# Designing a minibinder for a bacterial DUF86 domain-containing protein

Target sequence: MNSNNIQLLKENIEAMDSAIRWLKRSYGICNQIGIKTDYTDEEYDAFETLTSRYARAIDLIVRKVLRTIDIVLFEQPGTLIDTVNRAERRGLIDSVSELRTMTDLRNEIAHDYIKADLVETFENTLNQTPKIIALAKRIEDYVAHHAQISS

Starting binder: MKKLTKKDIERYEAFIKLLAEAIEAYENGEESEYDDDYDEDDPYDGFSLEELKTLYSNFTKEFSELLAAQ

All structures and effects described here come from a structural model and remain unverified predictions.

## R11Y and D36M

Problem: How does the starting binder fare with R11Y in its first helix and D36M in its loop?

Solution: The pair is computed to be unfavorable. Tyr11 loses arginine's hydrogen bond to the target's Phe74 backbone, and the binder's Tyr12 and Phe15 leave Phe74, perhaps displaced by the new ring. Met36 keeps the backbone bond to the target's Arg106. The starting binder remains the working design.

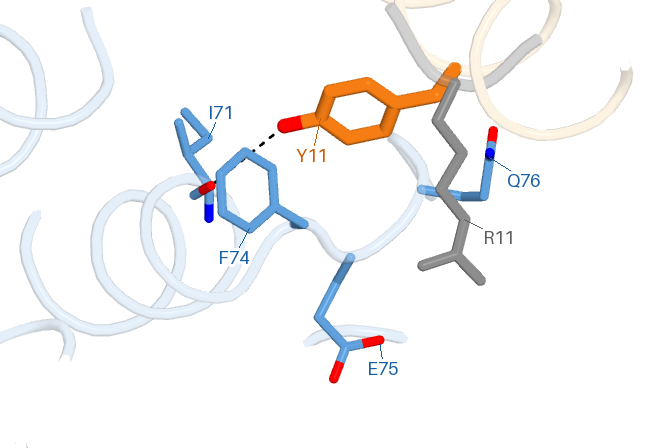
R11Y near the target's Phe74, Glu75 and Gln76, with the old side chain gray, the new one orange and target residues blue. Here and below, any dashes link polar atoms that lie close in one sampled model; the text counts only contacts that most of the models share.

## F47M and E51R

Problem: What follows from F47M in the loop and E51R in the second helix?

Solution: Affinity is expected to fall sharply, and the model cannot place the binder reliably. Originally, Phe47 rests against the target's Arg67 and Glu51 forms a salt bridge with its Lys64. Arginine may repel that lysine, though either change could be responsible.

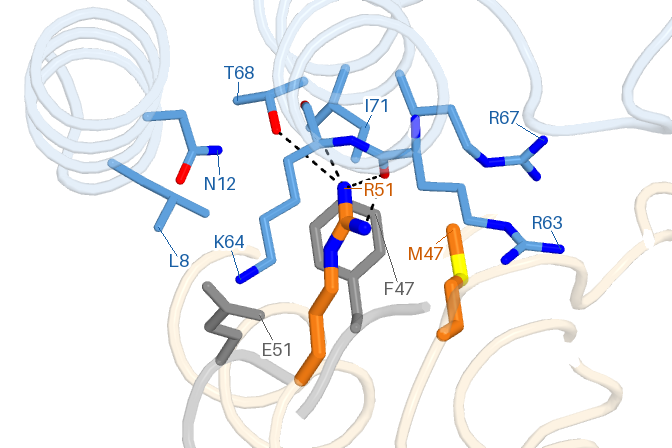
E51R and F47M near the target's Lys64 and Arg67.

## Y38H and N58P

Problem: Do Y38H in the loop and N58P in the second helix help?

Solution: This candidate is computed to be strongly unfavorable, with no dependable binding mode. It replaces Tyr38, hydrogen-bonded to the target's Asp59, and Asn58, bonded to its Asn5. Histidine offers less surface than tyrosine, and proline may distort the helix.

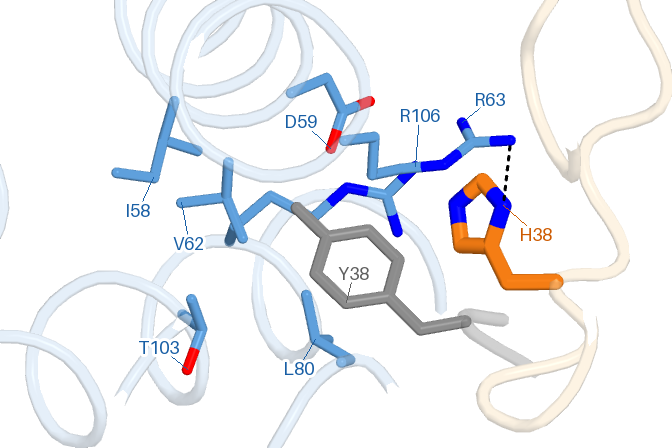
Y38H among the target's Asp59, Arg63, Thr103 and Arg106.

## Y38W and L55R

Problem: What about Y38W in the loop with L55R in the second helix?

Solution: A large loss of affinity is expected, and the binder's placement becomes uncertain. Tryptophan may fit poorly in tyrosine's space, while arginine brings charge to where Leu55 meets the target's nonpolar Leu8 and Ile71.

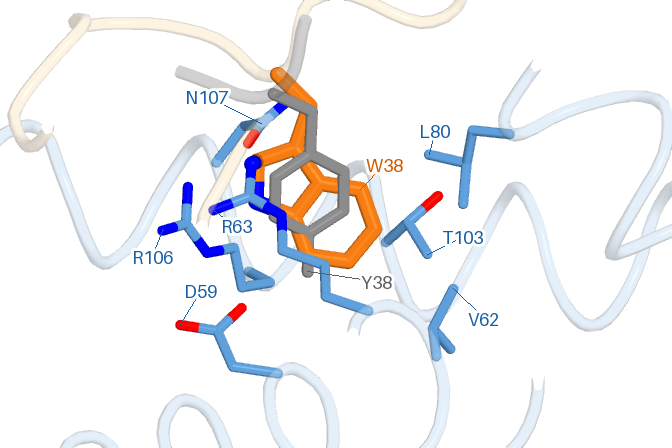
Y38W among the target's Asp59, Arg63, Thr103 and Arg106.

## R11A and D36Q

Problem: How do R11A in the first helix and D36Q in the loop compare with the working design?

Solution: Predicted affinity is essentially unchanged, so neither is kept. Ala11 still touches the target's Phe74 without arginine's hydrogen bond, suggesting that bond is dispensable. Gln36 retains the backbone bond to the target's Arg106 and adds one to its Ala110, which may compensate.

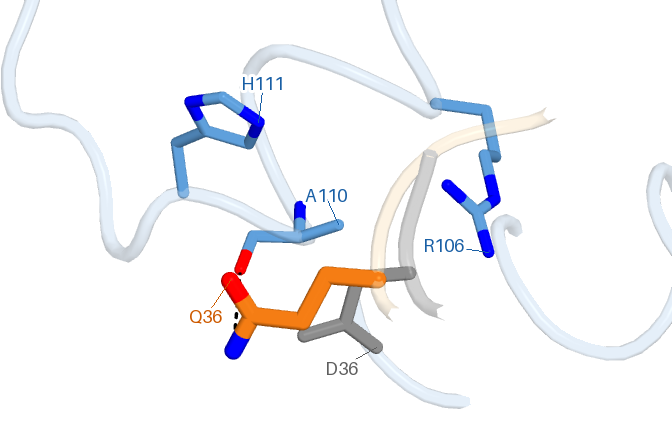
D36Q beside the target's Arg106, Ala110 and His111.

## E40V and E51D

Problem: What is the effect of E40V in the loop with E51D in the second helix?

Solution: Together they are expected to reduce affinity. Val40 preserves the backbone bond to the target's Leu80 but loses the salt bridge to its Arg100. The shorter Asp51 still pairs with the target's Lys64 but no longer lies against it. Either loss could matter.

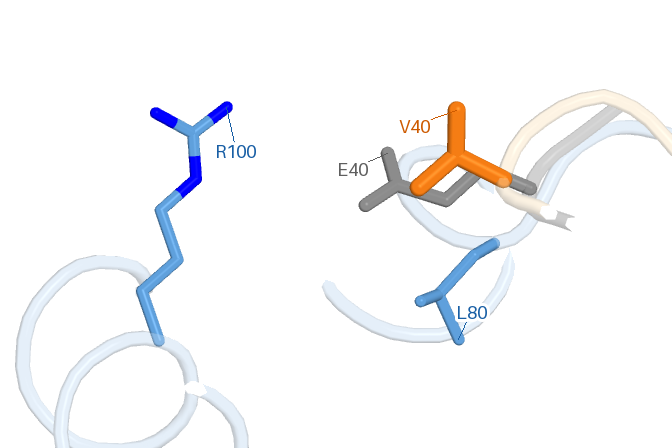
E40V near the target's Leu80 and Arg100.

## F15L and D35A

Problem: Does the binder benefit from F15L in the first helix and D35A in the loop?

Solution: The computed effect is unfavorable. Leu15 meets the target's Phe74 and Pro77, as phenylalanine does, but may cover them less well. Ala35 loses aspartate's backbone bond to the target's Arg63.

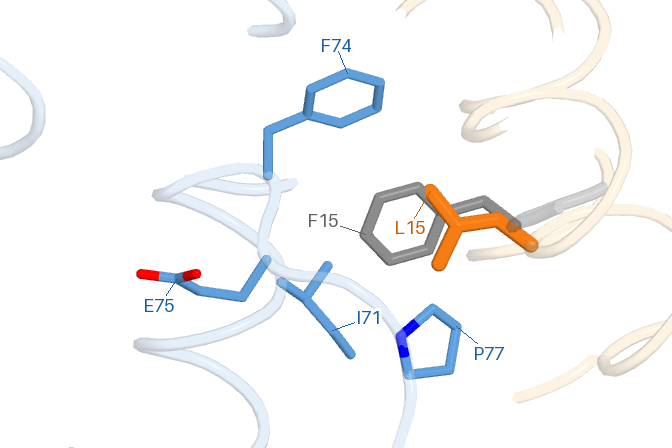
F15L beside the target's Phe74 and Pro77.

## P43L and F59M

Problem: What happens with P43L in the loop and F59M in the second helix?

Solution: Affinity is expected to drop. Leu43 keeps the backbone bond to the target's Arg67 but trades its Pro77 for Thr79. Met59 only grazes the target's Ile71 and leaves its Phe74, suggesting that phenylalanine fills this nonpolar patch better.

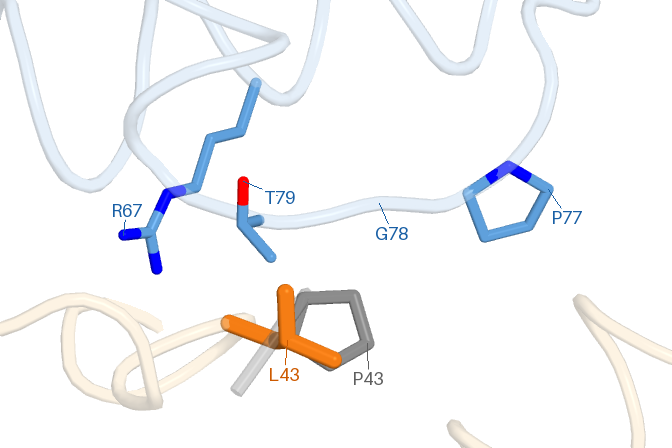
P43L near the target's Arg67, Pro77, Gly78 and Thr79.

## E40D and F59L

Problem: How does the binder respond to E40D in the loop and F59L in the second helix?

Solution: The pair is computed to be highly unfavorable, leaving no trustworthy complex. Asp40 may be too short to reach the target's Arg100, and Leu59 may be a poor substitute for the ring against its Ile71 and Phe74.

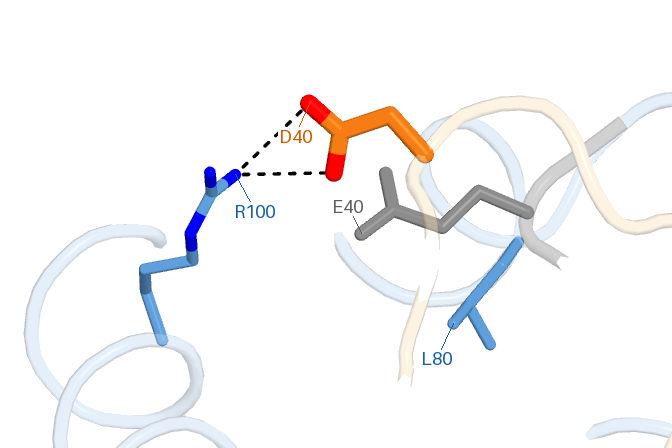
E40D near the target's Leu80 and Arg100.

## F15H and Y34F

Problem: What do F15H in the first helix and Y34F in the loop do?

Solution: They are expected to enhance affinity greatly, and this candidate becomes the working design. His15 gives up the target's Phe74, stays against its Pro77 and hydrogen-bonds to its Glu75 backbone. The binder's Tyr44 also gains contact with the target's Ile71. Binder position 34 has no lasting contact before or after, so histidine's polar ring is the likelier cause, though it is not tested alone.

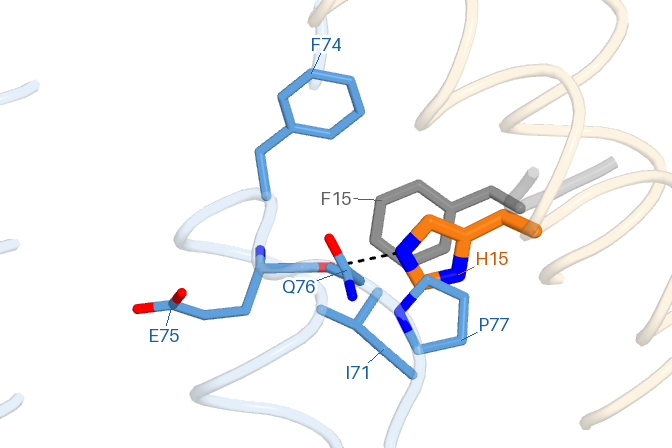
F15H beside the target's Phe74, Glu75 and Pro77.

## D41L and D42E

Problem: Do the neighboring loop changes D41L and D42E improve the working design?

Solution: They are computed to be unfavorable. Leu41 reaches the target's Arg63, Arg67 and Leu80, and Glu42 keeps the backbone bond to Arg67. However, the binder's Glu40 loses Leu80 and its Asp45 loses the salt bridge to Arg63, apparently outweighing the gains.

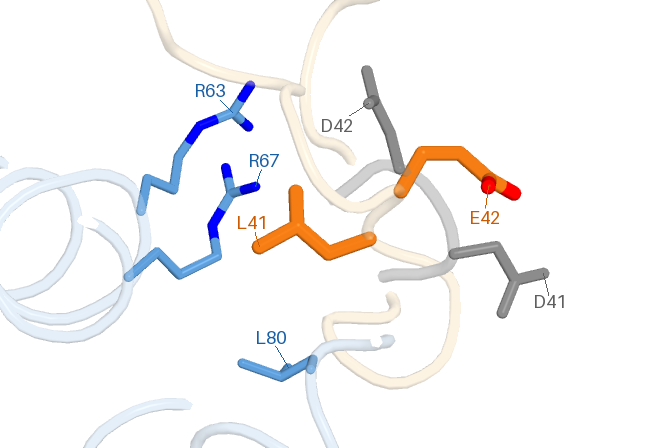
D41L and D42E near the target's Arg63, Arg67 and Leu80, with the old binder overlaid on the new pose.

## D45Y and N58H

Problem: What results from D45Y in the loop and N58H in the second helix?

Solution: A steep reduction in affinity is expected. His58 preserves the hydrogen bond to the target's Asn5, though the binder's Glu62 loses contact with the target's Asn2. Tyr45 cannot form aspartate's salt bridge with the target's Arg63, plausibly the greater cost.

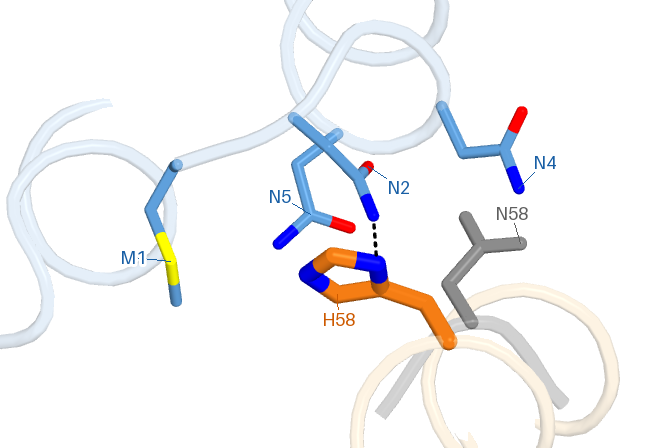
N58H near the target's Asn2, Asn4 and Asn5.

## D36N and Y38F

Problem: How does the loop take D36N and Y38F?

Solution: The combination is computed to be unfavorable. Lacking a hydroxyl, Phe38 loses the bond to the target's Asp59 and moves among its Leu80, Ile81 and Val96. Asn36 trades the target's Arg106 for Asp59 and Arg63. The rearrangement may cost more than it earns, since the binder's Asp37, Glu40 and Pro43 all lose contacts.

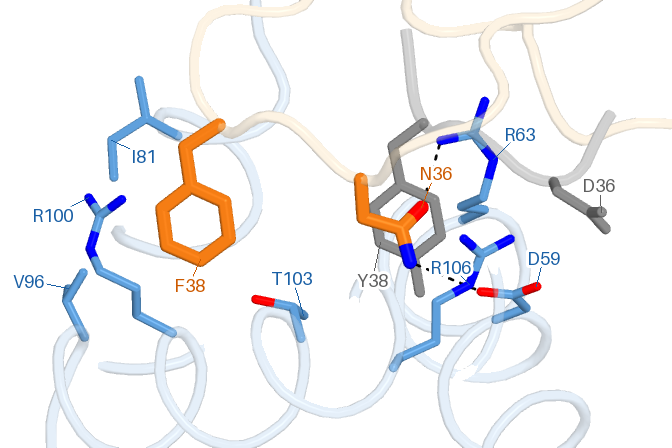
Y38F and D36N near the target's Asp59, Arg63, Ile81 and Val96, with the old binder overlaid on the new pose.

## D35A and D37E

Problem: What is the outcome of D35A with D37E, both in the loop?

Solution: The computed effect is neutral, and neither is adopted. Glu37 maintains aspartate's hydrogen bond to the target's His111, while Ala35 turns a glancing contact with its Arg63 into a backbone bond. This tolerance hints that F15L caused the earlier setback with D35A, although the working design has since changed.

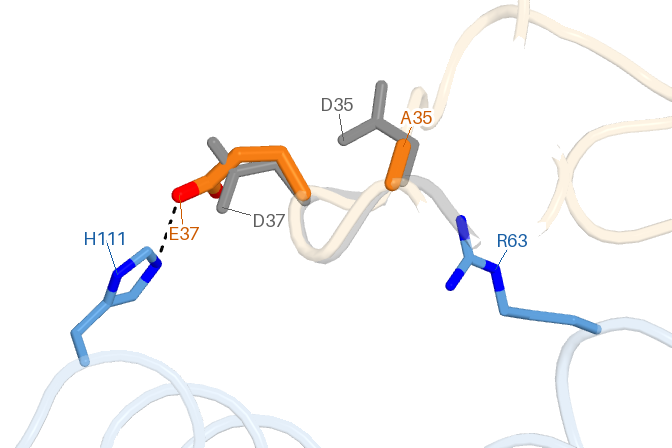
D37E and D35A near the target's His111 and Arg63.

## D8F and E31K

Problem: What comes of D8F in the first helix and E31K in the loop?

Solution: The pair is expected to enhance affinity, and both join the working design. Phe8 replaces a charged group against the target's Phe74 with a ring, probably a better match. The binder's Arg11 gains contact with the target's Glu75. Binder position 31 stays clear of the target, but an indirect contribution remains possible.

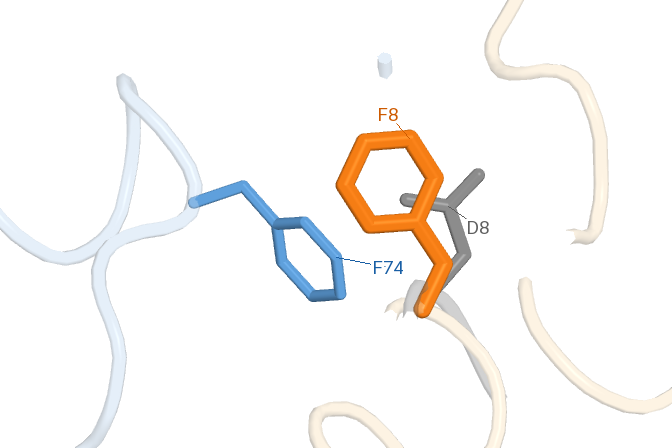
D8F beside the target's Phe74.

## G46A and E51T

Problem: Are G46A in the loop and E51T in the second helix useful?

Solution: Their computed effect is unfavorable. Thr51 still touches the target's Leu8 but forfeits the salt bridge to its Lys64. Ala46 settles against the target's Arg63, while the binder's Asp36, Asp37 and Tyr38 lose hydrogen bonds, suggesting a disturbed loop.

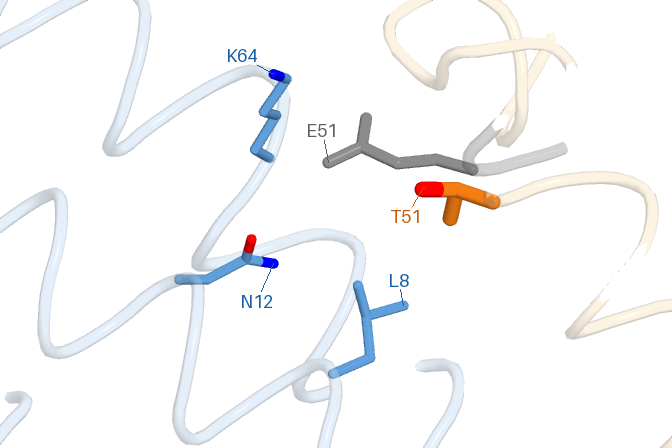
E51T near the target's Leu8, Asn12 and Lys64.

## K2M and D35R

Problem: What do K2M near the binder's N-terminus and D35R in the loop contribute?

Solution: Expected affinity stays about level, and the working design stands. Met2 loses lysine's marginal contacts, and Arg35, like aspartate, merely brushes the target's Arg63. Both positions seem too peripheral to matter much.

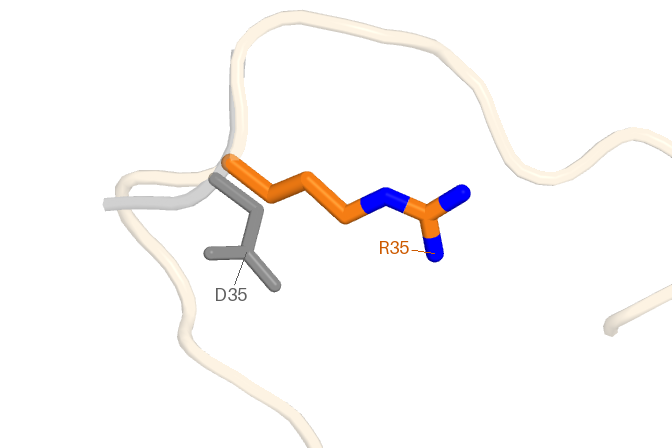
D35R, with no target residue close enough to be drawn.

## F8L and Y44L

Problem: How do F8L in the first helix and Y44L in the loop fare?

Solution: These changes are expected to reduce affinity. Leu8 still meets the target's Phe74, but Leu44 loses tyrosine's contact with its Ile71. Either ring, or both, may supply surface that leucine cannot.

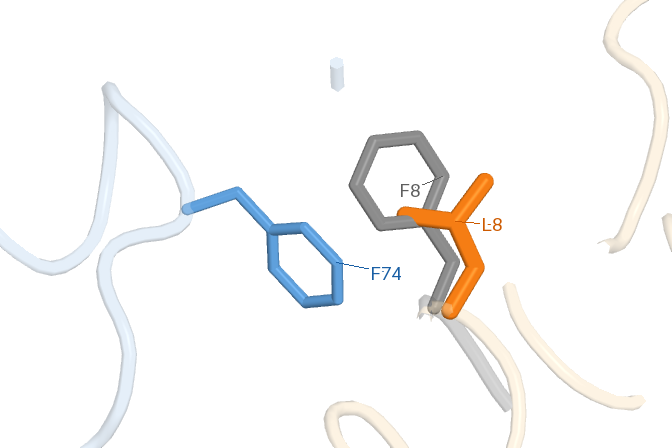
F8L beside the target's Phe74.

## What the target wants from a binder

The best design carries D8F, F15H, E31K and Y34F, and is computed to be much more favorable than the start, with a confidently modelled interface.

Final binder: MKKLTKKFIERYEAHIKLLAEAIEAYENGEKSEFDDDYDEDDPYDGFSLEELKTLYSNFTKEFSELLAAQ

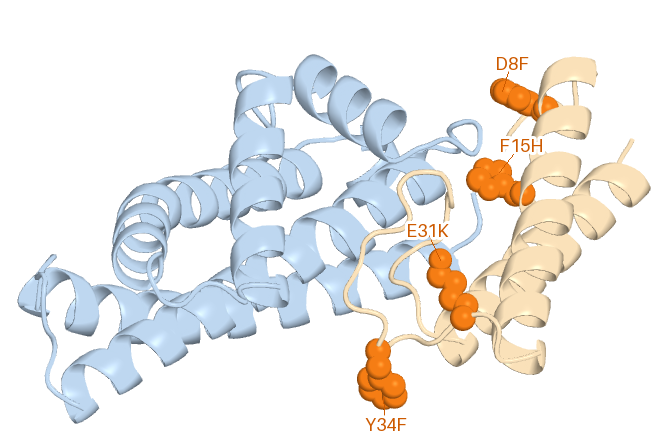
The final complex, with the target pale blue, the binder pale orange and side chains that differ from the start as orange spheres.

Because changes come in pairs, individual preferences are inferences. The predictions favor aromatic side chains at binder positions 8, 44 and 59 around the target's Ile71 and Phe74, with Leu55 against its Leu8 and Ile71. At binder position 15, they favor histidine, which can both cover the target's Pro77 and bond to its Glu75 backbone.

They also favor Glu40, Asp45 and Glu51 in the binder, opposite the target's Arg100, Arg63 and Lys64, and Tyr38 with its hydroxyl toward the target's Asp59. Binder position 35 appears tolerant. The predictions argue against shortening or neutralizing those acids, replacing Tyr38, putting proline or positive charge on the second helix's binding face, and gaining loop contacts at the expense of established ones.